# Antibody Fv variants against a bacterial carbon monoxide dehydrogenase

The target was a bacterial carbon monoxide dehydrogenase, or possibly one domain of it: MKLSATYQLAATREKVFASITDPAVLQRCIDGCEKMLKTSEDSYDAHLRIGVAGLKGNYVGKVQLKDKKPPESYTLILEGKGGPGFVKGTAQIQLIAKTDQTELCCNADVQVGGLIAAIGSRLIEATAKKMMDDFFKKFAQQISTS

The starting Fv, with VH and VL each numbered sequentially, was: VH: QVQLQESGPGLVKPSETLSLTCTVSGFSIDDDILHWVRQAPGKGLEWLGVIIQGGIRVYNTPFTSRLTISVDTSKNQFSLKLSSVTAADTAVYYCARLPDMDIDHWGQGTLVTVSS VL: EIVLTQSPDFQSVTPKEKVTITCRASQSVGDFLHWYQQKPDQSPKLLIKHAYERASGIPSRFSGSGSGTDFTLTINSLEAEDAATYYCQQSYSANATFGQGTKLEIK

The predicted pose of the binder on its target:
Amino acid sequence: MKLSATYQLAATREKVFASITDPAVLQRCIDGCEKMLKTSEDSYDAHLRIGVAGLKGNYVGKVQLKDKKPPESYTLILEGKGGPGFVKGTAQIQLIAKTDQTELCCNADVQVGGLIAAIGSRLIEATAKKMMDDFFKKFAQQISTS
Amino acid sequence: QVQLQESGPGLVKPSETLSLTCTVSGFSIDDDILHWVRQAPGKGLEWLGVIIQGGIRVYNTPFTSRLTISVDTSKNQFSLKLSSVTAADTAVYYCARLPDMDIDHWGQGTLVTVSS
Amino acid sequence: EIVLTQSPDFQSVTPKEKVTITCRASQSVGDFLHWYQQKPDQSPKLLIKHAYERASGIPSRFSGSGSGTDFTLTINSLEAEDAATYYCQQSYSANATFGQGTKLEIK
């Protein structure tokens, strides 16, 4: 499943890059994230109490950053696992400087399995898009220069 | 304490519908994922299907035309109906929570014999 | 459909021996592979979840390993009470499946 979105952020690319790799910022921007622990320079473990398309539960996630080219790009490797199933994703993030803003381009490829896959591709896509939009809405609020 | 208990007729005639109920205590069916599994005498475990939150059902492929899994939340019960049974449907039937909810719980199982 | 093939189908074993049971999946199931024990006339009981996580109350002589397509259940120093049939089960797909079972008997 492929998802694409573009967001306008009121901050420099350097601030965006530093903030989006900060586990405290990530924890605040992810709904239901009870814990975000840095496990290495580029890796994090997350504990989530969320509903995935109505399948509520505790999920354990891993986030890895790869191919970092500060301040312009990086790749996120996402893996989430709970009793009902799993989500795996790769997100390509590009940061483009604009006059007073940064344009963040996100291109993601997402796989789901277990009982999550029984929900149907249209609802899964809508849920994933909403989760992505909610994350970046909160993120924009966190980093805005007012 | 979590408990699951199967109930229903032990004998069903060929071509009729096998009907079983699983009564659940210690948790709410609304918040859980419940499976039916069977085991023919001397054979292995066979997964039949699951009902998940929101009423979505997944059935094992050979059973999609004959199997219905349903829930009665007011009685904290979920049920199995298998239509057009034959002798091949003779088995011990289990209702279960599997590791998709982090811990397993199984009923004691109930033997259903399909015979004239 | 994901087919799980266990090996061996049957094994006669002596107490205190190390026993290894394998489960091969027809496609990758990641670590969404679980092991159950079923003693005669009893319901199945979870031993190992997610390839290697021992279930609560399971003795430390039971361990699991593997990922993807090849998985192993190991019983170190077999006890007489371990005579049972063992099943693997995958939850990688919405359509769960069980292996055919491995029966262990005590000599």

Nothing was measured in the laboratory; every structure and every effect was a computed prediction.

## The hydrophobic surface around target Leu115

The design carrying VL S91F came out behind the starting Fv in the prediction. In CDR-L3, Ser91 had only grazed target Gly114. The much larger phenylalanine reached target Leu115, but VL Ala94 lost its own contact with that leucine, which suggested that the ring displaced existing packing. The starting Fv remained the working design.

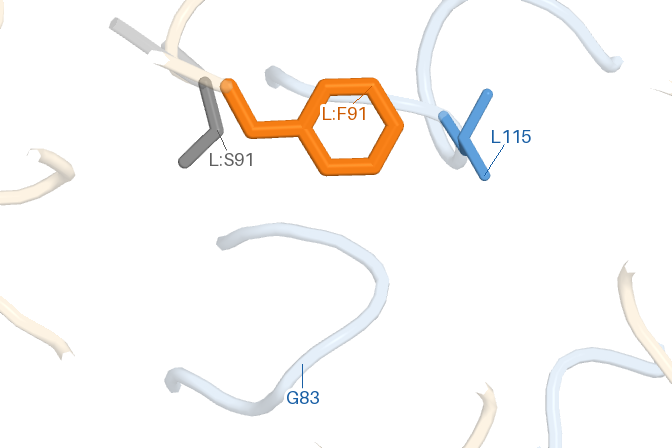
VL S91F near target Gly83 and Leu115, with the old side chain in gray, the new one in orange and target residues in blue. Dashes in these pictures mark polar contacts in a single prediction; a bond that most other predictions lack is treated as absent in the text.

VH V50T/VL A94V left the prediction essentially unchanged and was not kept. Threonine, close to valine in shape, preserved the CDR-H2 contact with target Leu115. In CDR-L3, Val94 lay against target Ala117 and Ala118, whereas alanine had touched Leu115, so one nonpolar contact surface was exchanged for another.

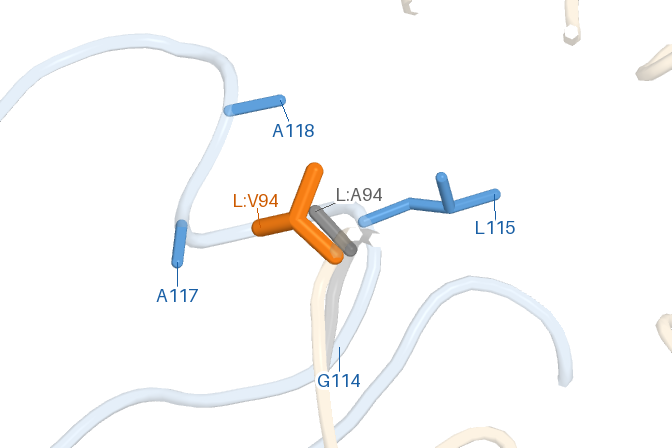
VL A94V beside target Gly114, Leu115, Ala117 and Ala118.

With VH V58I/D102H, the Fv was expected to bind about as well as before. The longer Ile58 in CDR-H2 turned a glancing contact with target Ala118 into packing, while His102 in CDR-H3 gave up the aspartate's faint contact with target Gly83. VL Tyr92 also gained a hydrogen bond to target Gln111. These changes brought no net advantage, and neither substitution was retained.

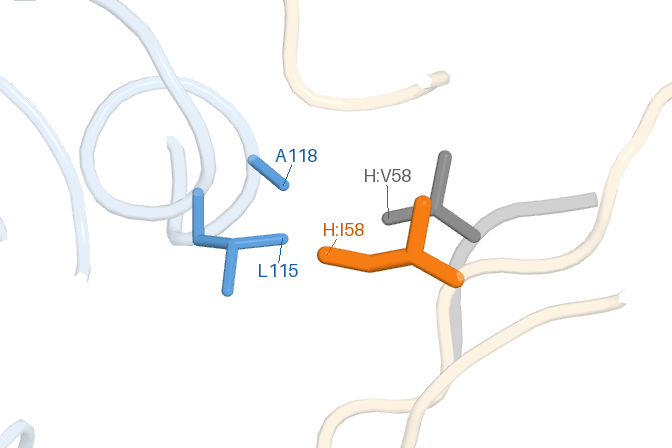
VH V58I with target Leu115 and Ala118.

VH I52M came out level with the working design in the prediction and was set aside. Both side chains rested on target Leu55 and Leu115. This CDR-H2 position apparently accepted a flexible, unbranched hydrophobic residue as readily as a branched one.

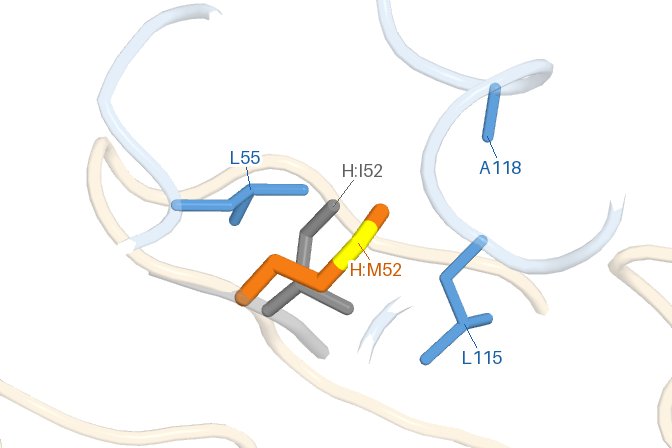
VH I52M among target Leu55, Leu115 and Ala118.

## VL and the strands bearing target Lys81 and Lys88

The VL D31E design was expected to be a stronger binder and became the working design. Asp31 in CDR-L1 had formed a salt bridge with target Lys81, whereas the longer glutamate sat near target Glu79, a normally unfavorable pairing of like charges. Its own contacts therefore did not explain the result. The benefit may have come from adjustments nearby, since VL Phe32 now lay against target Lys88 and VL Glu53 formed a salt bridge with target Lys81.

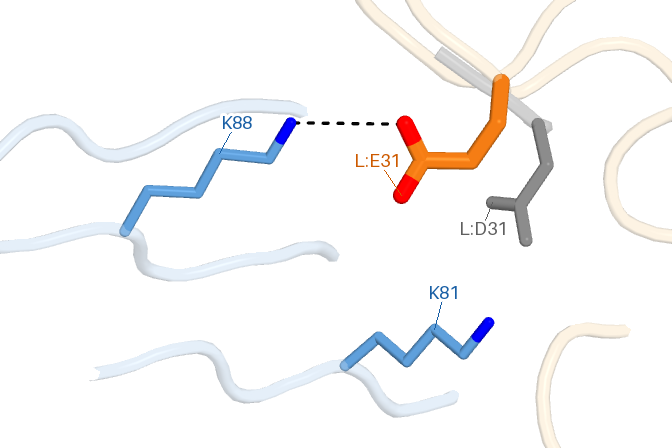
VL D31E with target Lys81 and Lys88.

VL G30D, added to that design, came out ahead in the prediction and was carried forward. Gly30 had made no consistent contact with the target, but the aspartate formed a salt bridge with target Lys88. Placing a carboxylate within reach of this lysine, where CDR-L1 had offered no side chain, was the likely source of the gain.

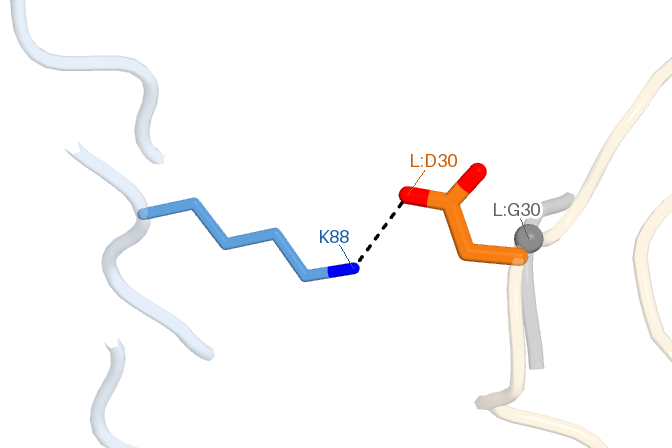
VL G30D beside target Lys88.

VH Q53F/VL F32S fell far behind in the prediction and was rejected. In the working design, VH Gln53 had only brushed target Gly54, Leu55 and Lys56, while VL Phe32 packed against target Lys81, Phe86 and Lys88. The variant could not be placed reliably on the target, so its contacts could not be interpreted. Loss of a ring that covered both an aromatic residue and the aliphatic stems of the lysines was a plausible cause, although the bulky VH substitution could also have contributed.

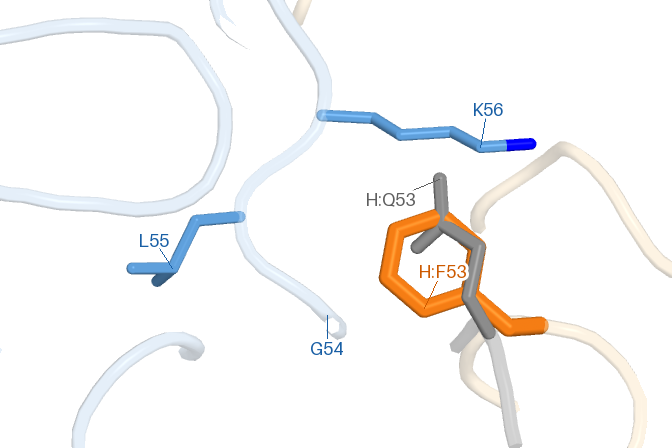
VH Q53F with target Gly54, Leu55 and Lys56.

Predicted binding hardly changed with VL Y52T, which was not adopted. Neither tyrosine nor threonine made a lasting contact with the target from this CDR-L2 position, which probably explained why the ring was dispensable.

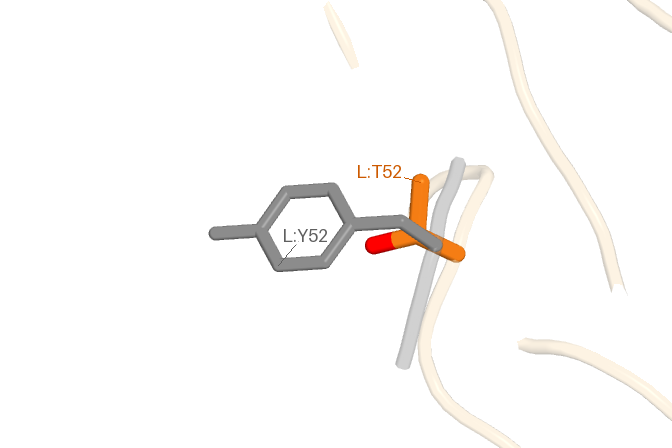
VL Y52T, with no target residue close enough to be drawn.

The reversion VL E31D gave a design expected to be a weaker binder, so Glu31 stayed. With VL Asp30 present, the glutamate had formed salt bridges with target Lys81 and Lys88 and packed against Lys81, despite its proximity to target Glu79. The shorter aspartate bridged only to Lys81. VL Phe32 gained contact with target Gly85 but lost Lys88, while VH Val50 and Met101 lost their packing on target Leu115 and Asn58, respectively. Because the charge was the same, reach appeared to be what mattered.

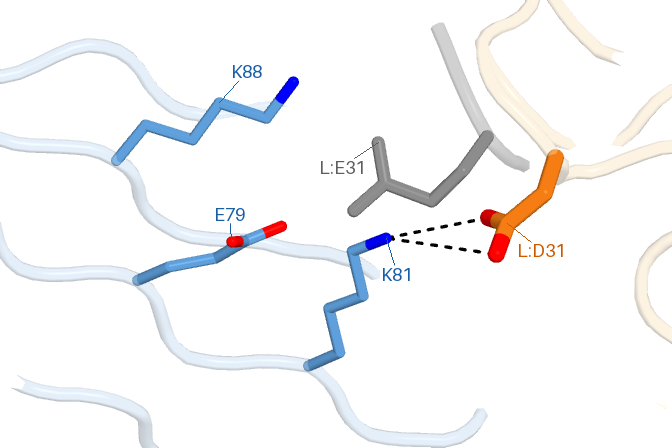
VL E31D among target Glu79, Lys81 and Lys88.

## The target loops at Gly54 and Gly83 and the adjoining surfaces

VH D100K made no appreciable difference to the prediction and was not kept. Asp100 in CDR-H3 had hydrogen-bonded to the backbone of target Gly83. Lysine merely skimmed target Asn58 and Gly83, and VH Met101 no longer packed against Asn58. The contacts did not explain why these losses were tolerated.

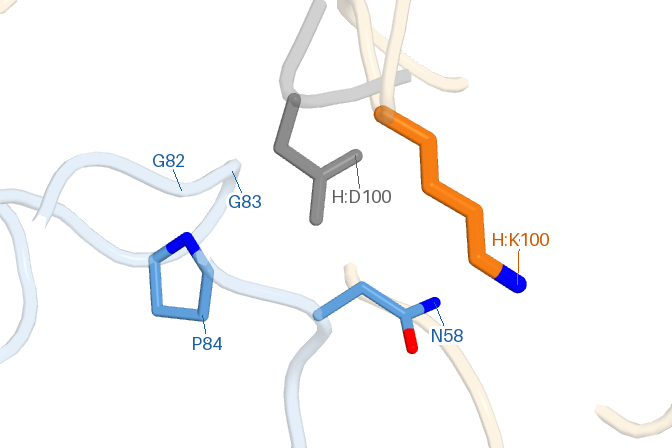
VH D100K near target Asn58, Gly82, Gly83 and Pro84.

The design with VH V50A/VL S93K was predicted to be on a par with the working design, which stayed as it was. Alanine still reached target Leu115, and VL Lys93, like the serine, made only marginal contact with target Gly114. VH Ile52 lost its packing on target Leu55, perhaps offset by a hydrogen bond gained between VH Gln53 and the backbone of target Lys56.

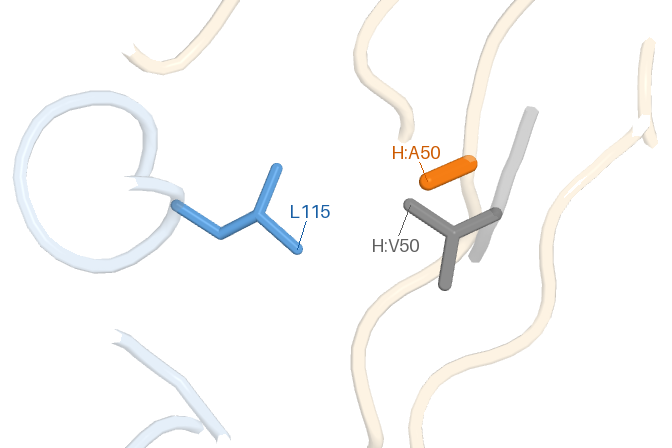
VH V50A beside target Leu115.

VH Q53L/VL F32E was expected to be a much weaker binder and was discarded. VH Leu53 packed against target Gly54 and Leu55, which glutamine had scarcely reached. VL Glu32 kept contact with target Phe86 but lacked the ring's packing on Lys81 and Lys88. Its neighbor VL Glu31 was no longer close to target Glu79 and lost its salt bridge to Lys88. Both designs that removed the aromatic ring at VL position 32 thus fared very poorly, pointing to that ring, although each also put a hydrophobic residue at VH position 53.

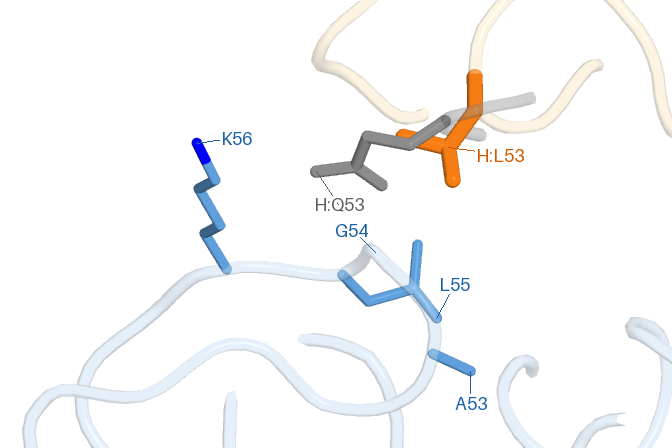
VH Q53L with target Ala53, Gly54, Leu55 and Lys56.

Made alone, VH Q53E came out neither ahead nor behind in the prediction and was not retained. Glutamate packed against target Gly54 in place of glutamine's light contacts, but formed no salt bridge with the nearby target Lys56. The position therefore tolerated a charged side chain of similar size, leaving open how leucine or phenylalanine alone would have fared.

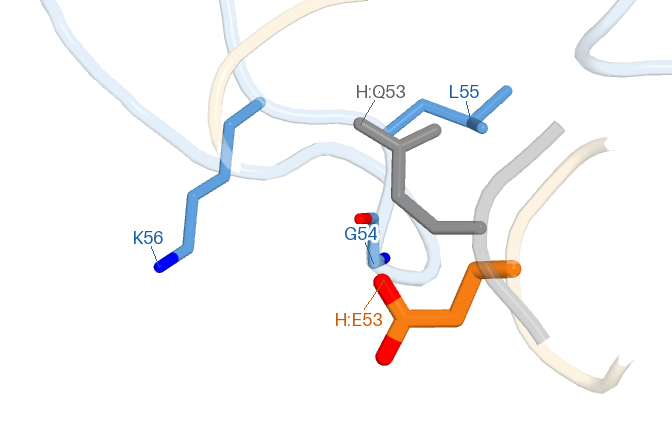
VH Q53E near target Gly54, Leu55 and Lys56.

## From target Lys88 across to Ala117 and Ala118

VL D30R put the design behind in the prediction, and Asp30 was kept. The salt bridge with target Lys88 disappeared, and arginine only grazed target Glu79 and Phe86. VL Glu31 and Phe32 also lost hold of Lys88, and VL Tyr92 lost the hydrogen bond it had by then formed with target Gln111. Together with the comparison against glycine, this suggested that the position favored a negative charge to complement the lysine.

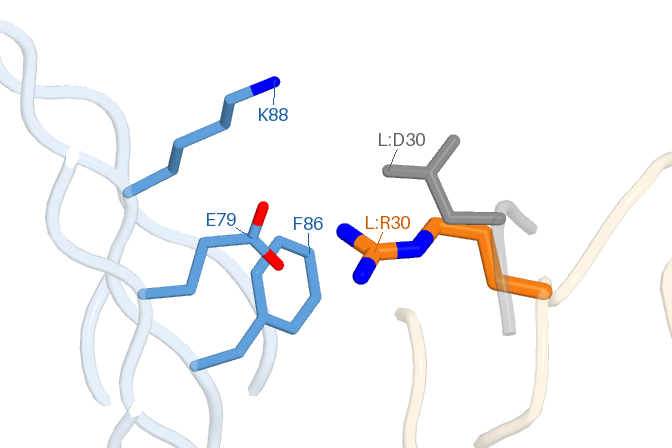
VL D30R with target Glu79, Phe86 and Lys88.

The pair VH L98Q/VL A94M came out ahead in the prediction, and both substitutions entered the working design. Leu98 in CDR-H3 had no stable target contact, whereas the glutamine amide hydrogen-bonded to the backbone of target Gly83. VL Met94 packed against the helical target residues Ala117 and Ala118, replacing alanine's contact with Leu115. VH Met101 left target Asn58, gaining packing on Gly85 and a main-chain hydrogen bond with Gly83. VH Gln53 also bonded to the backbone of target Lys56, while VL His50 lost contact with target Lys81.

Neither substitution was tested alone, so the gain belonged to the pair. A glycine-rich loop leaves its backbone accessible to polar partners, which may have suited glutamine. Valine at VL position 94 had reached the same alanines in a design with no net gain, so that contact was no guarantee of improvement.

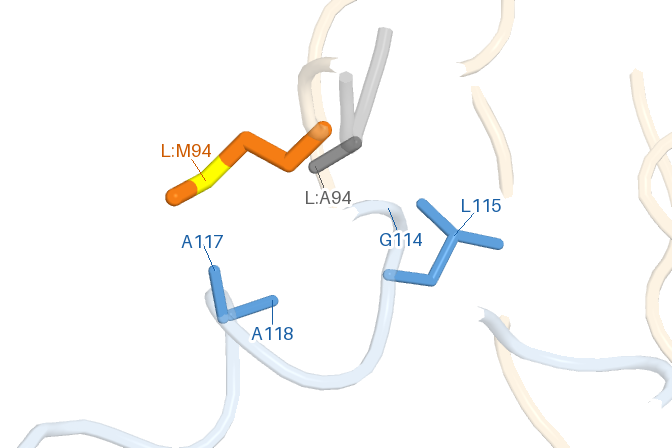
VL A94M beside target Gly114, Leu115, Ala117 and Ala118.

VL F32Y was expected to leave binding about the same, and phenylalanine was retained. Tyrosine preserved the packing on target Phe86 and Lys88 but lost Lys81, which VH Met101 contacted instead. This tolerance fitted the view that an aromatic ring was the important feature of the position.

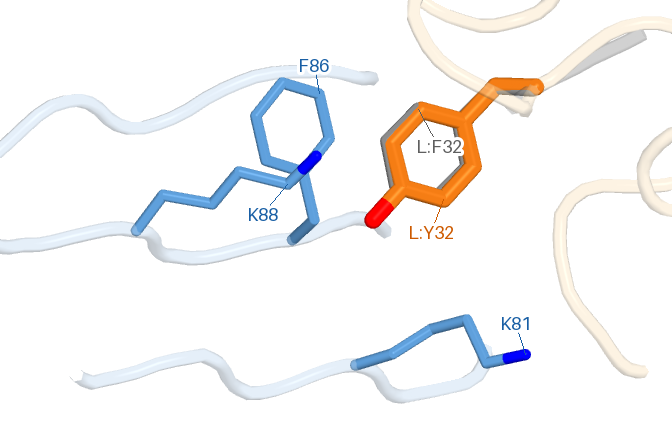
VL F32Y among target Lys81, Phe86 and Lys88.

The VL N95Q design matched the working design in the prediction and was not adopted. Neither amide engaged the target consistently from this CDR-L3 position, so the extra methylene group presumably had little to affect.

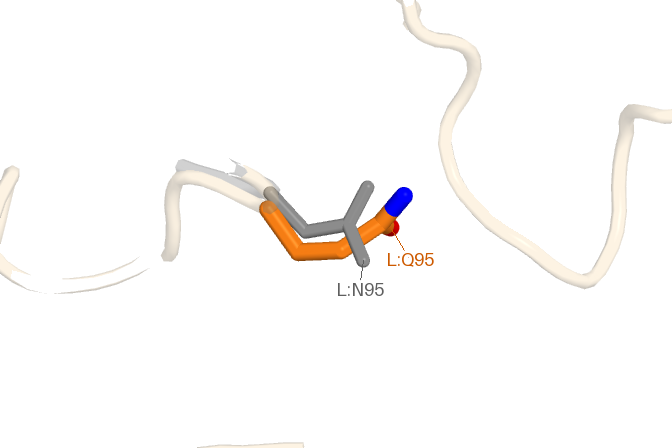
VL N95Q, with no target residue near enough to be shown.

## What the predictions favored

The best design in the series combined VH L98Q with VL G30D/D31E/A94M. It came out far ahead of the starting Fv in the prediction, and its interface was modelled with confidence.

Its sequence was: VH: QVQLQESGPGLVKPSETLSLTCTVSGFSIDDDILHWVRQAPGKGLEWLGVIIQGGIRVYNTPFTSRLTISVDTSKNQFSLKLSSVTAADTAVYYCARQPDMDIDHWGQGTLVTVSS VL: EIVLTQSPDFQSVTPKEKVTITCRASQSVDEFLHWYQQKPDQSPKLLIKHAYERASGIPSRFSGSGSGTDFTLTINSLEAEDAATYYCQQSYSMNATFGQGTKLEIK

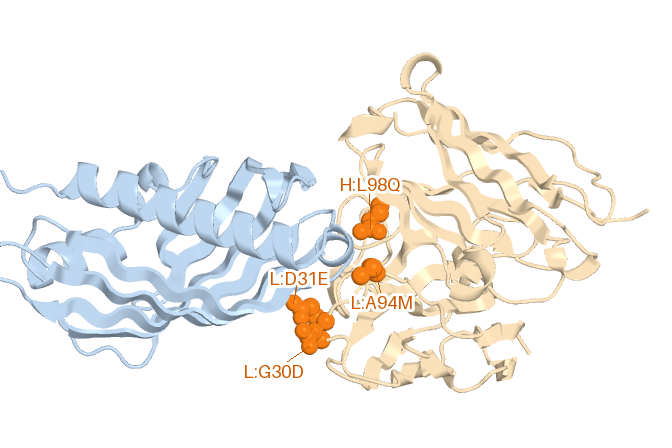
The whole final complex, with the target in pale blue, the Fv in pale orange and the side chains that differ from the start as orange spheres.

Against the target's lysine-bearing strands, the predictions favored an acidic and aromatic CDR-L1. VL Asp30 and the longer Glu31 both formed salt bridges with target Lys88, while VL Phe32 covered target Lys81, Phe86 and Lys88, with tyrosine an acceptable alternative. VL Tyr92, which was never varied, packed on target Phe86 and hydrogen-bonded to Gln111 and the Gly114 backbone.

At target Gly83, the favored arrangement offered hydrogen bonds to the backbone from VH Gln98 and the main chain of VH Met101. Gln98 was favored jointly with VL Met94, which lay on target Ala117 and Ala118. Nonpolar side chains covered the rest of that hydrophobic surface: VH Ile33, Val50 and Ile52 met target Leu115, and VH Ile56 met target Ile119. Modest changes at VH positions 50 and 52 were tolerated. Target Lys56 was held by a salt bridge from VH Asp31 and a hydrogen bond from VH Gln53 to its backbone.

The predictions disfavored a bulky ring at VL position 91, arginine at VL position 30 and the shorter acid at VL position 31. The largest predicted losses came when the ring at VL position 32 was removed together with a hydrophobic substitution at VH position 53. Substitutions at VL positions 52 and 95, which lacked steady contact with the target, offered no predicted benefit.